Design review of a minibinder against an FkbM family methyltransferase

The target is an FkbM family methyltransferase from Campylobacterales, or possibly one domain of it. Its site consists of largely hydrophobic strands, bordered by helices and by loops carrying several charged residues.

Target sequence: MGGGVLAFEAQERLYYALAGNIALNNYFNAKAIHGALGNPKTSNEYLEILIPDYTQKASFGSLELKQSDTREFIGQSPQQKERVAYIKLDDFDFKRLDLIKIDVEGMEKEVLLGAIEHIQAFKPILQIEIIKSNYEEISHILQDLDYKIFNLGLNILAIYKADPILNHIKNSNQ

Starting binder, 66 residues: MSKYSFDPDDGLTVVVAGASKKPDKEIDELLKKLLEVKARERGKKSVEIVIPRAGKPIKTFFFAVN

Predicted starting complex, target first:
Amino acid sequence: MGGGVLAFEAQERLYYALAGNIALNNYFNAKAIHGALGNPKTSNEYLEILIPDYTQKASFGSLELKQSDTREFIGQSPQQKERVAYIKLDDFDFKRLDLIKIDVEGMEKEVLLGAIEHIQAFKPILQIEIIKSNYEEISHILQDLDYKIFNLGLNILAIYKADPILNHIKNSNQ
Amino acid sequence: MSKYSFDPDDGLTVVVAGASKKPDKEIDELLKKLLEVKARERGKKSVEIVIPRAGKPIKTFFFAVN
Repeated sequence: MGGGVLAFEAQERLYYALAGNIALNNYFNAKAIHGALGNPKTSNEYLEILIPDYTQKASFGSLELKQSDTREFIGQSPQQKERVAYIKLDDFDFKRLDLIKIDVEGMEKEVLLGAIEHIQAFKPILQIEIIKSNYEEISHILQDLDYKIFNLGLNILAIYKADPILNHIKNSNQ
Repeated sequence: MSKYSFDPDDGLTVVVAGASKKPDKEIDELLKKLLEVKARERGKKSVEIVIPRAGKPIKTFFFAVN
């Protein structure tokens, strides 16, 4: 049995939970990296991100970040910030890449821009949550990469136009 | 950042950016189907893909059925 998953999580507390799930469940073919994927201008760039109020009601395993909510944090207590490495996916070496799943709460465009070389080389399936993103910008990038776009609720599924896997999606023209 | 090589043996390679907030059964079922096709194209009899999250992981098993 083979294959592998490389997972990136920018929020420190969520990263600990992610890494713990990998370790405690013996997923030896999965790795977690504490970092924000995107399109940094330099090789040692960091982002400052707000530490969300984890005491707000949320379902664990699907914890929502307040930055993507229409509500604002109003200073009932001092807001804290953390630094996280800002990482370009194109800086990683892969021998193959079959799927990129993107759910980064409004940074989806930056993740795509920082992965252009890998997308062009490997033509992976792309699944993108667009709740907090500009759909038009995302769709233009994907069309420029010769990807066919399927809208599935609040998600985009994108597949390279020449990928024969499209024959397994019968609603591609509807 | 130094280049990082990630090339697991004999299978599919998946990158996940961000912890999924909630499972989406429809998307996950479609992705599983598509990844099964990709594994079959490579002549694999089975592939396991785990999509880890802060909560319950999603396991996907693929069989290249003749």

All structures and binding effects described here are predicted by computation, not measured. At the start, binder residues 13 to 17 form a strand that pairs with target Gly4 to Phe8 on one side and Asp98 to Asp103 on the other, while a binder helix lies against target Ile125, Leu157 and Ile165. Each round applies its swaps to the best design so far.

1. V14L and V15Y alter the binder's central strand, where Val14 pairs with target Gly4 and Leu6, and Val15 sits among target Phe8, Leu89, Phe94, Leu97 and Ile100. With both in place, predicted binding is weaker than for the starting design, which stays. The new residues only graze the target, and their backbone hydrogen bonds to it disappear. The larger side chains probably crowd the strand out of position.

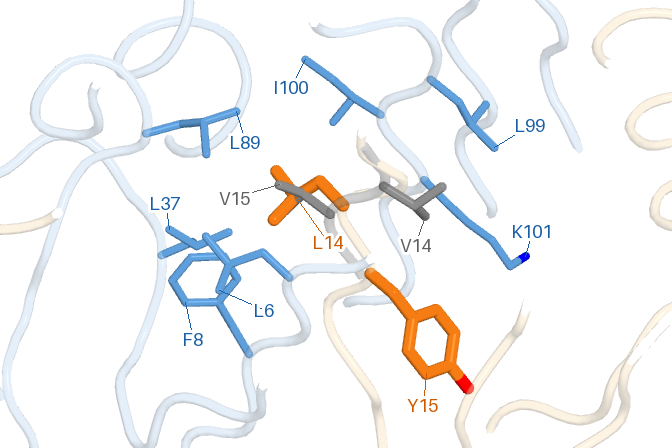
V15Y and V14L near target Leu6, Phe8, Leu99 and Lys101, with the old binder laid onto the new pose, old side chains gray, new ones orange and target residues blue. Here and below, any dashes link polar atoms that lie close in one sampled model; the text goes by what most predictions agree on, which may be fewer bonds.

2. I27L changes a helix residue touching target Gln127, Leu152 and Asn155, and K44Y a loop residue with no lasting contact. Set against the starting design, the variant is predicted to bind better, and both swaps carry forward. Leu27 keeps Gln127 and Asn155, while Tyr44 brushes target Arg96. Removing a positive charge near that arginine may help, but the contacts offer no clear explanation.

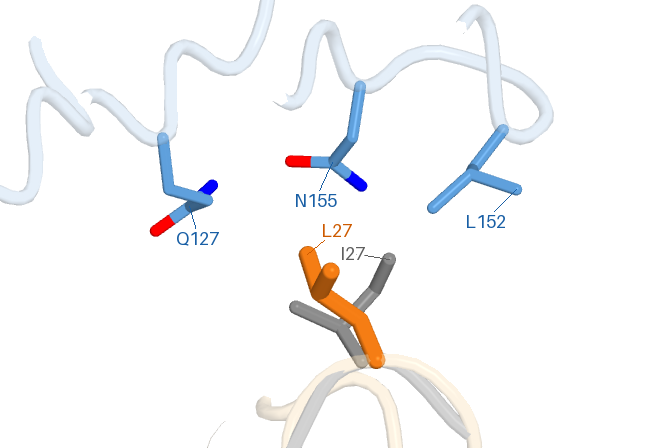
I27L beside target Gln127, Leu152 and Asn155.

3. V14Y and V50Y replace valines that rest against target Val5 and Leu99, and against target Tyr27, respectively. The pair is expected to weaken the complex and is set aside. Tyr14 keeps its strand pairing and Tyr50 adds a hydrogen bond to the backbone of target Ala30, but binder Thr13 loses its backbone bond to Leu99. The rings may fit only at their neighbors' expense.

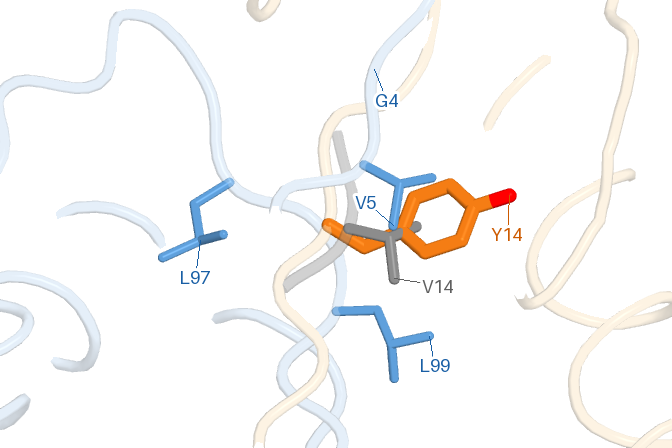
V14Y among target Gly4, Val5, Leu97 and Leu99.

4. K3L replaces a lysine lying against target Asp91 and Asp93, and P52I a proline touching target Leu18, Ile22 and Ala30. This variant is a keeper, predicted to bind far better. Leu3 makes little contact, while Ile52 settles against target Asn21 and Tyr27. Binder Asp9 gains a hydrogen bond to the backbone of target Gly3, and binder Ala19 one to target Asp103. The benefit may come from a broader resettling of the loops, and neither swap can claim it alone.

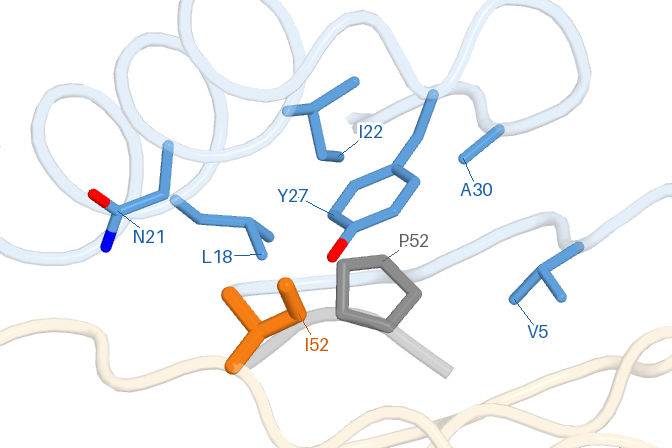
P52I near target Leu18, Asn21, Ile22 and Tyr27.

5. Y4V and P8H alter the binder's opening loop, where Tyr4 skims target Phe92 and Asp93, and Pro8 rests on target Gly3 and Gly4. With these in place, modelled binding is far weaker than for the best design so far. Val4 touches Phe92 and His8 adds target Asn29, but binder Asp9 and Ala19 lose their recently gained hydrogen bonds. Those losses may outweigh the new packing.

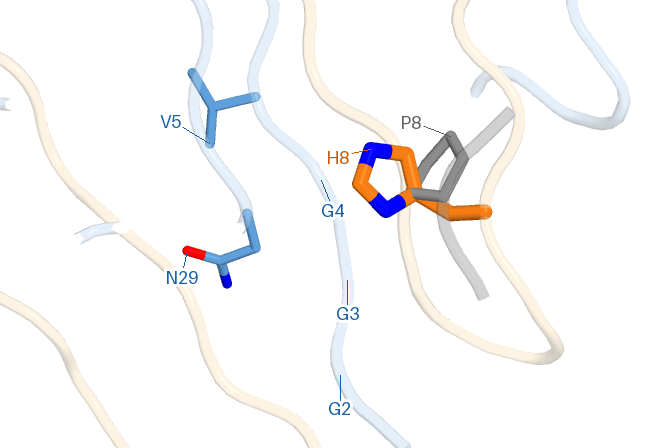
P8H beside target Gly3, Gly4 and Asn29.

6. L31I changes a helix residue touching target Gln127. K59R replaces a lysine that forms a salt bridge with target Glu9, bonds to the Phe8 backbone and lies against Leu18. Compared with the best design so far, computed binding is far inferior. Ile31 keeps Gln127, but Arg59 trades all those partners for target Tyr27. Keeping the charge is apparently not enough, perhaps because arginine's broad tip fits poorly there.

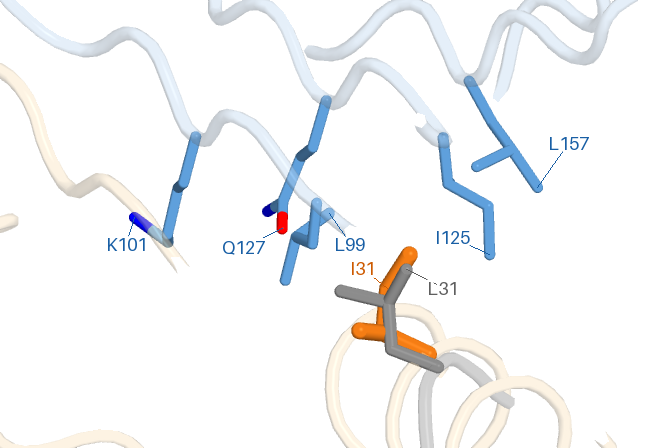
L31I near target Leu99, Lys101, Ile125 and Gln127.

7. D7T, A17E and L30E replace residues that respectively form a salt bridge with target Lys95, touch target Leu37 and cover target Leu157. Together they are expected to weaken the complex greatly. Thr7 loses the salt bridge, Glu17 reaches target Val104 and the Leu37 backbone, and Glu30 makes only glancing contact. Placing carboxylates against hydrophobic surfaces probably adds to the cost of the lost charge pair.

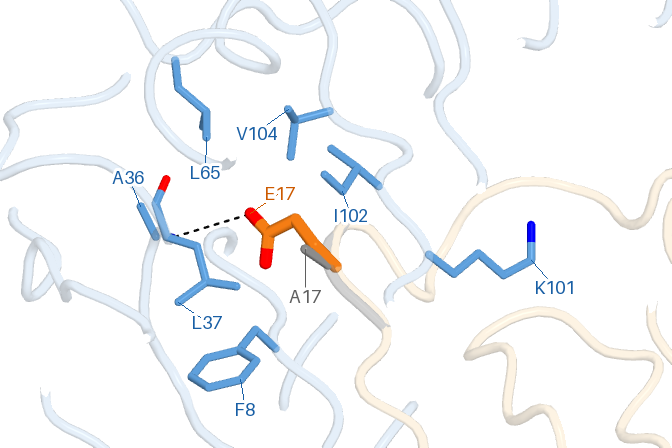
A17E among target Phe8, Leu37, Lys101 and Val104.

8. A17M enlarges the alanine beside target Leu37, and Y44N replaces a tyrosine now resting on target Gly2. The variant is dropped, with far worse predicted binding. Met17 keeps its backbone bonds and adds target Phe8, Ala36 and Val104, but binder Val15 loses target Ile100 and Asn44 has no stable partner. Strain on the strand or loss of the tyrosine could be responsible.

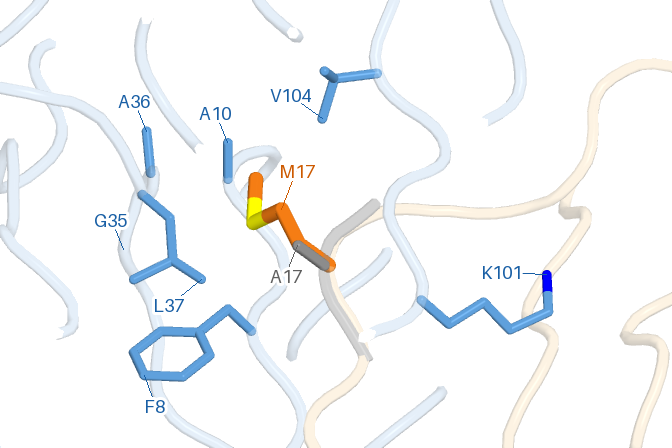
A17M among target Phe8, Ala36, Leu37 and Val104.

9. I52P restores proline where isoleucine touches target Asn21 and Tyr27, P57S changes a residue on target Leu14, and K59W replaces the lysine paired with target Glu9. With all three in place, predicted binding is stronger, and this becomes the best design so far. Pro52 keeps Asn21 and Ser57 keeps Leu14. Trp59 hydrogen-bonds to Glu9 while covering target Leu14 and Leu18. An indole, with its NH donor and broad nonpolar face, plausibly suits this mixed patch, though its effect is not isolated.

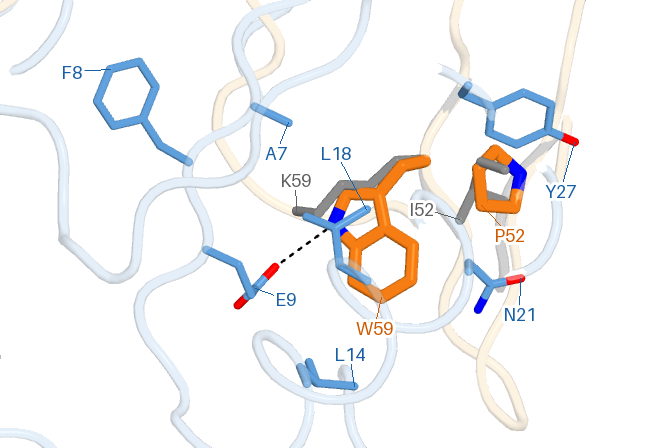
K59W and I52P near target Glu9, Leu14, Leu18, Asn21 and Tyr27.

10. G18K replaces a glycine whose backbone pairs with target Phe8, and Y44E the tyrosine on target Gly2. Set against the best design so far, the variant has far inferior predicted binding. Lys18 forms a salt bridge with target Glu9, and Glu44 one with target Arg96, but position 18 loses its backbone bond and binder Ala17 leaves target Leu37. The charge pairs seemingly cannot repay the disturbed fit.

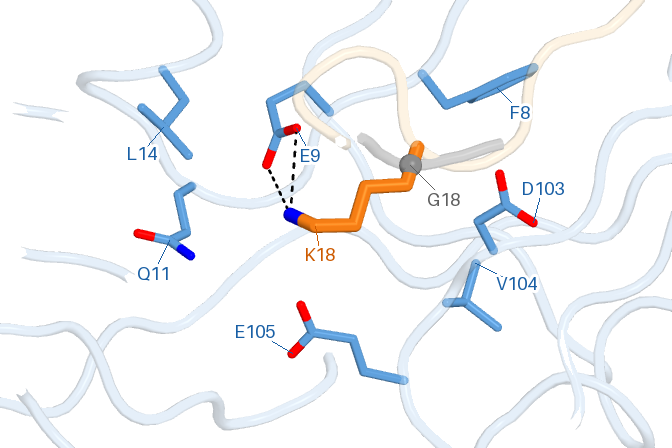
G18K near target Phe8, Glu9, Asp103 and Val104.

11. R42K changes an arginine paired with target Asp98 and close to target Arg96, while W59E removes the indole from target Glu9, Leu14 and Leu18. These swaps are expected to weaken the complex sharply. Lys42 touches Arg96 without the salt bridge, and Glu59 makes no lasting contact. A carboxylate is probably repelled by Glu9 and offers the leucines little.

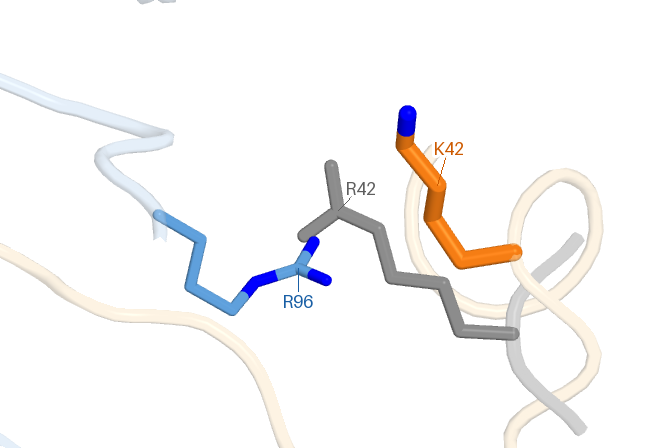
R42K beside target Arg96, with the old binder laid onto the new pose.

12. G18Y, L34F and S57R replace the glycine paired with target Phe8, a leucine on target Ile165 and Ile169, and the serine on target Leu14. This variant is dropped, as it is modelled to bind far worse. Tyr18 spreads across target Phe8, Ala36 and Val104, and Phe34 adds target Leu157 and Ile159. However, Arg57 loses touch, and binder Val16 leaves target Ala7. The extra contacts may reflect crowding more than fit.

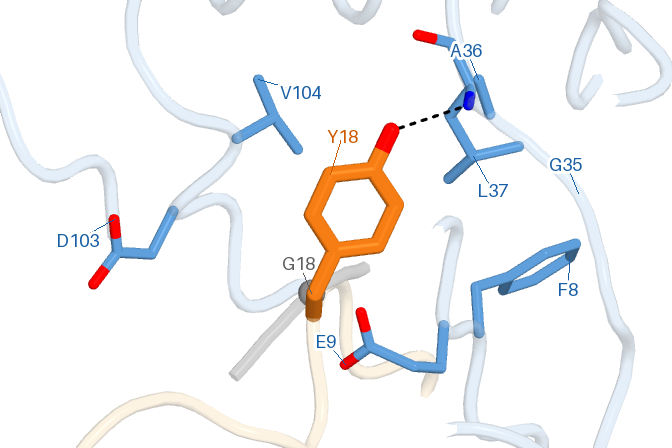
G18Y among target Phe8, Glu9, Ala36, Leu37 and Val104.

13. F6S removes a ring lying on target Gly4, Val5, Leu6 and Phe94, and T13I changes a strand residue against target Phe94, Arg96 and Leu97. With both in place, predicted binding is about the same, so neither is kept. Ser6 disengages, while Ile13 retains its backbone bonds and adds target Gly3. Either the ring is dispensable or the more hydrophobic isoleucine offsets its loss.

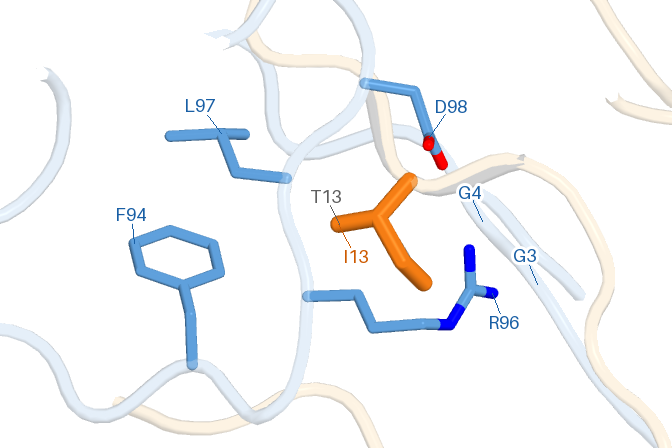
T13I near target Gly3, Phe94, Arg96 and Leu97.

14. A17K replaces the alanine on target Leu37, and W59L the tryptophan spanning target Glu9, Leu14 and Leu18. Beside the best design so far, computed binding is far inferior. Lys17 extends to target Val104 and Val111, while Leu59 holds only Leu18. A charge in nonpolar surroundings and the loss of the indole are both likely costs.

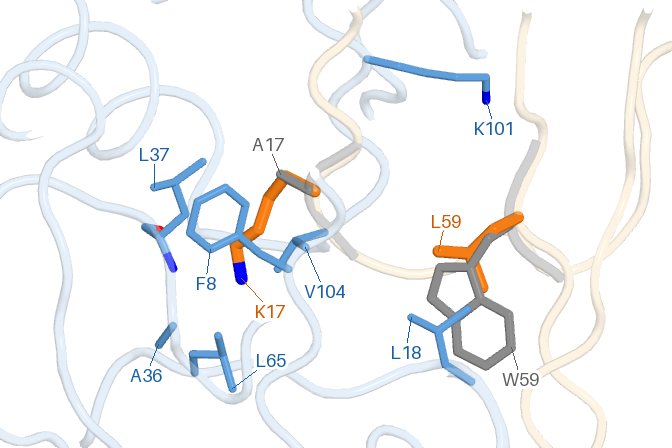
A17K and W59L near target Phe8, Leu18, Leu37 and Val104.

15. D7E and R42K alter the residues forming salt bridges with target Lys95 and Asp98, and W59I replaces the tryptophan bonded to target Glu9. The set is expected to weaken the complex greatly. Both salt bridges vanish although the charges are conserved, and Ile59 touches only target Leu18. Side-chain length and shape appear to matter, though the loss cannot be apportioned.

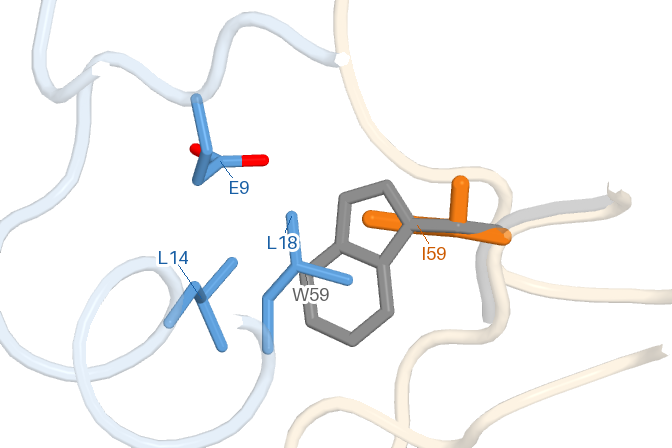
W59I beside target Glu9, Leu14 and Leu18.

16. M1G trims a residue with no stable contact, and K38R replaces a lysine that touches target Asp98 and Ile165 and pairs with target Asp163. The variant is dropped for far worse predicted binding. Gly1 stays free, and Arg38 keeps Asp163 and Ile165 but loses Asp98. Binder Leu35 leaves target Ile125, and binder Asp9 changes its hold on target Gly3. These modest shifts do not readily explain so large a loss.

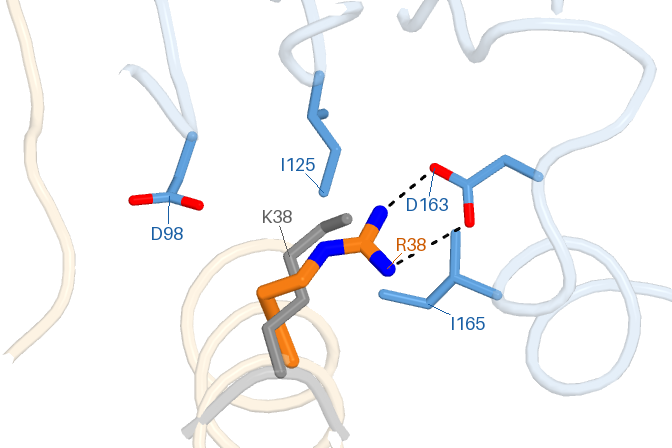
K38R among target Asp98, Ile125, Asp163 and Ile165.

17. P8D replaces the proline on target Gly3 and Gly4, and L12V shortens a residue that pairs with Gly4 and touches target Asp98. With these in place, modelled binding is about the same, and the best design so far stands. Asp8 forms a salt bridge with target Lys95, which may balance the lost packing, while Val12 keeps the leucine's contacts.

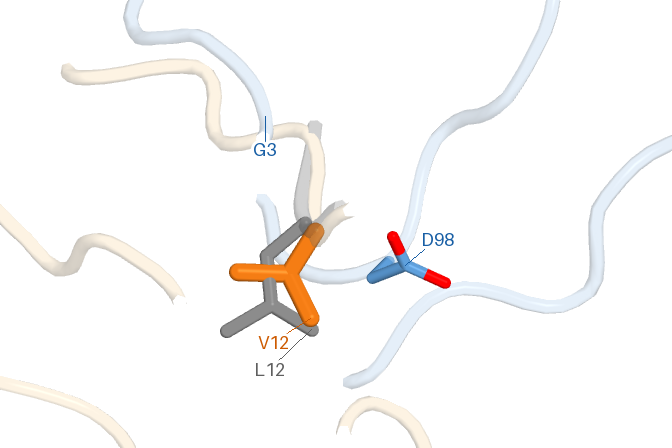
L12V beside target Gly3 and Asp98.

The best design overall comes from round 9 and carries K3L, I27L, K44Y, P57S and K59W, with position 52 back to proline. It is predicted to bind far better than the start, and its interface is modelled with confidence.

Final binder: MSLYSFDPDDGLTVVVAGASKKPDKELDELLKKLLEVKARERGYKSVEIVIPRAGKSIWTFFFAVN

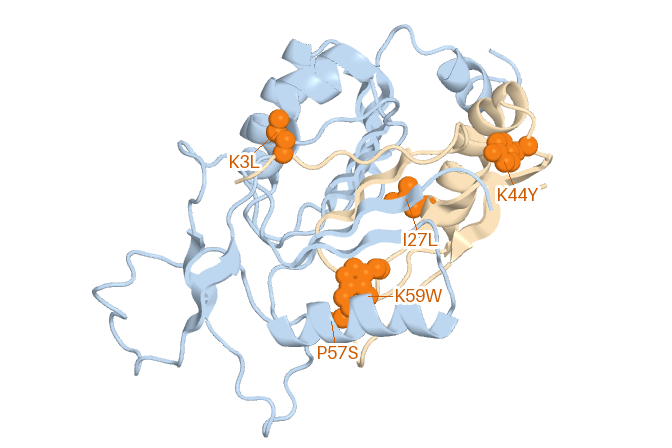
The whole final complex, with the target pale blue, the binder pale orange and side chains that differ from the start as orange spheres.

The predictions favor a binder strand that keeps its backbone pairing on both sides, with compact valines at 14 to 16, alanine at 17 and glycine at 18. Every variant that enlarges 14, 15, 17 or 18 fares worse, although swaps always come in groups, so lessons about single positions remain inferences. Tryptophan is favored at 59, where it meets target Glu9, Leu14 and Leu18 together, and variants with arginine, glutamate, leucine or isoleucine there all lose ground.

Around this core, the favored design uses aliphatic helix residues at 30, 34, 35 and 37, and phenylalanines at 61 to 63, to cover hydrophobic surface. Binder Asp7, Lys38 and Arg42 pair with target Lys95, Asp163 and Asp98, respectively, while binder Asp9 and Tyr44 rest against the target's glycine-rich start. Positions 6, 8, 12 and 13 tolerate some paired changes. The predictions argue against bulk in the middle or at the end of the central strand, charges facing hydrophobic patches, and assuming that a residue of the same charge will preserve a salt bridge.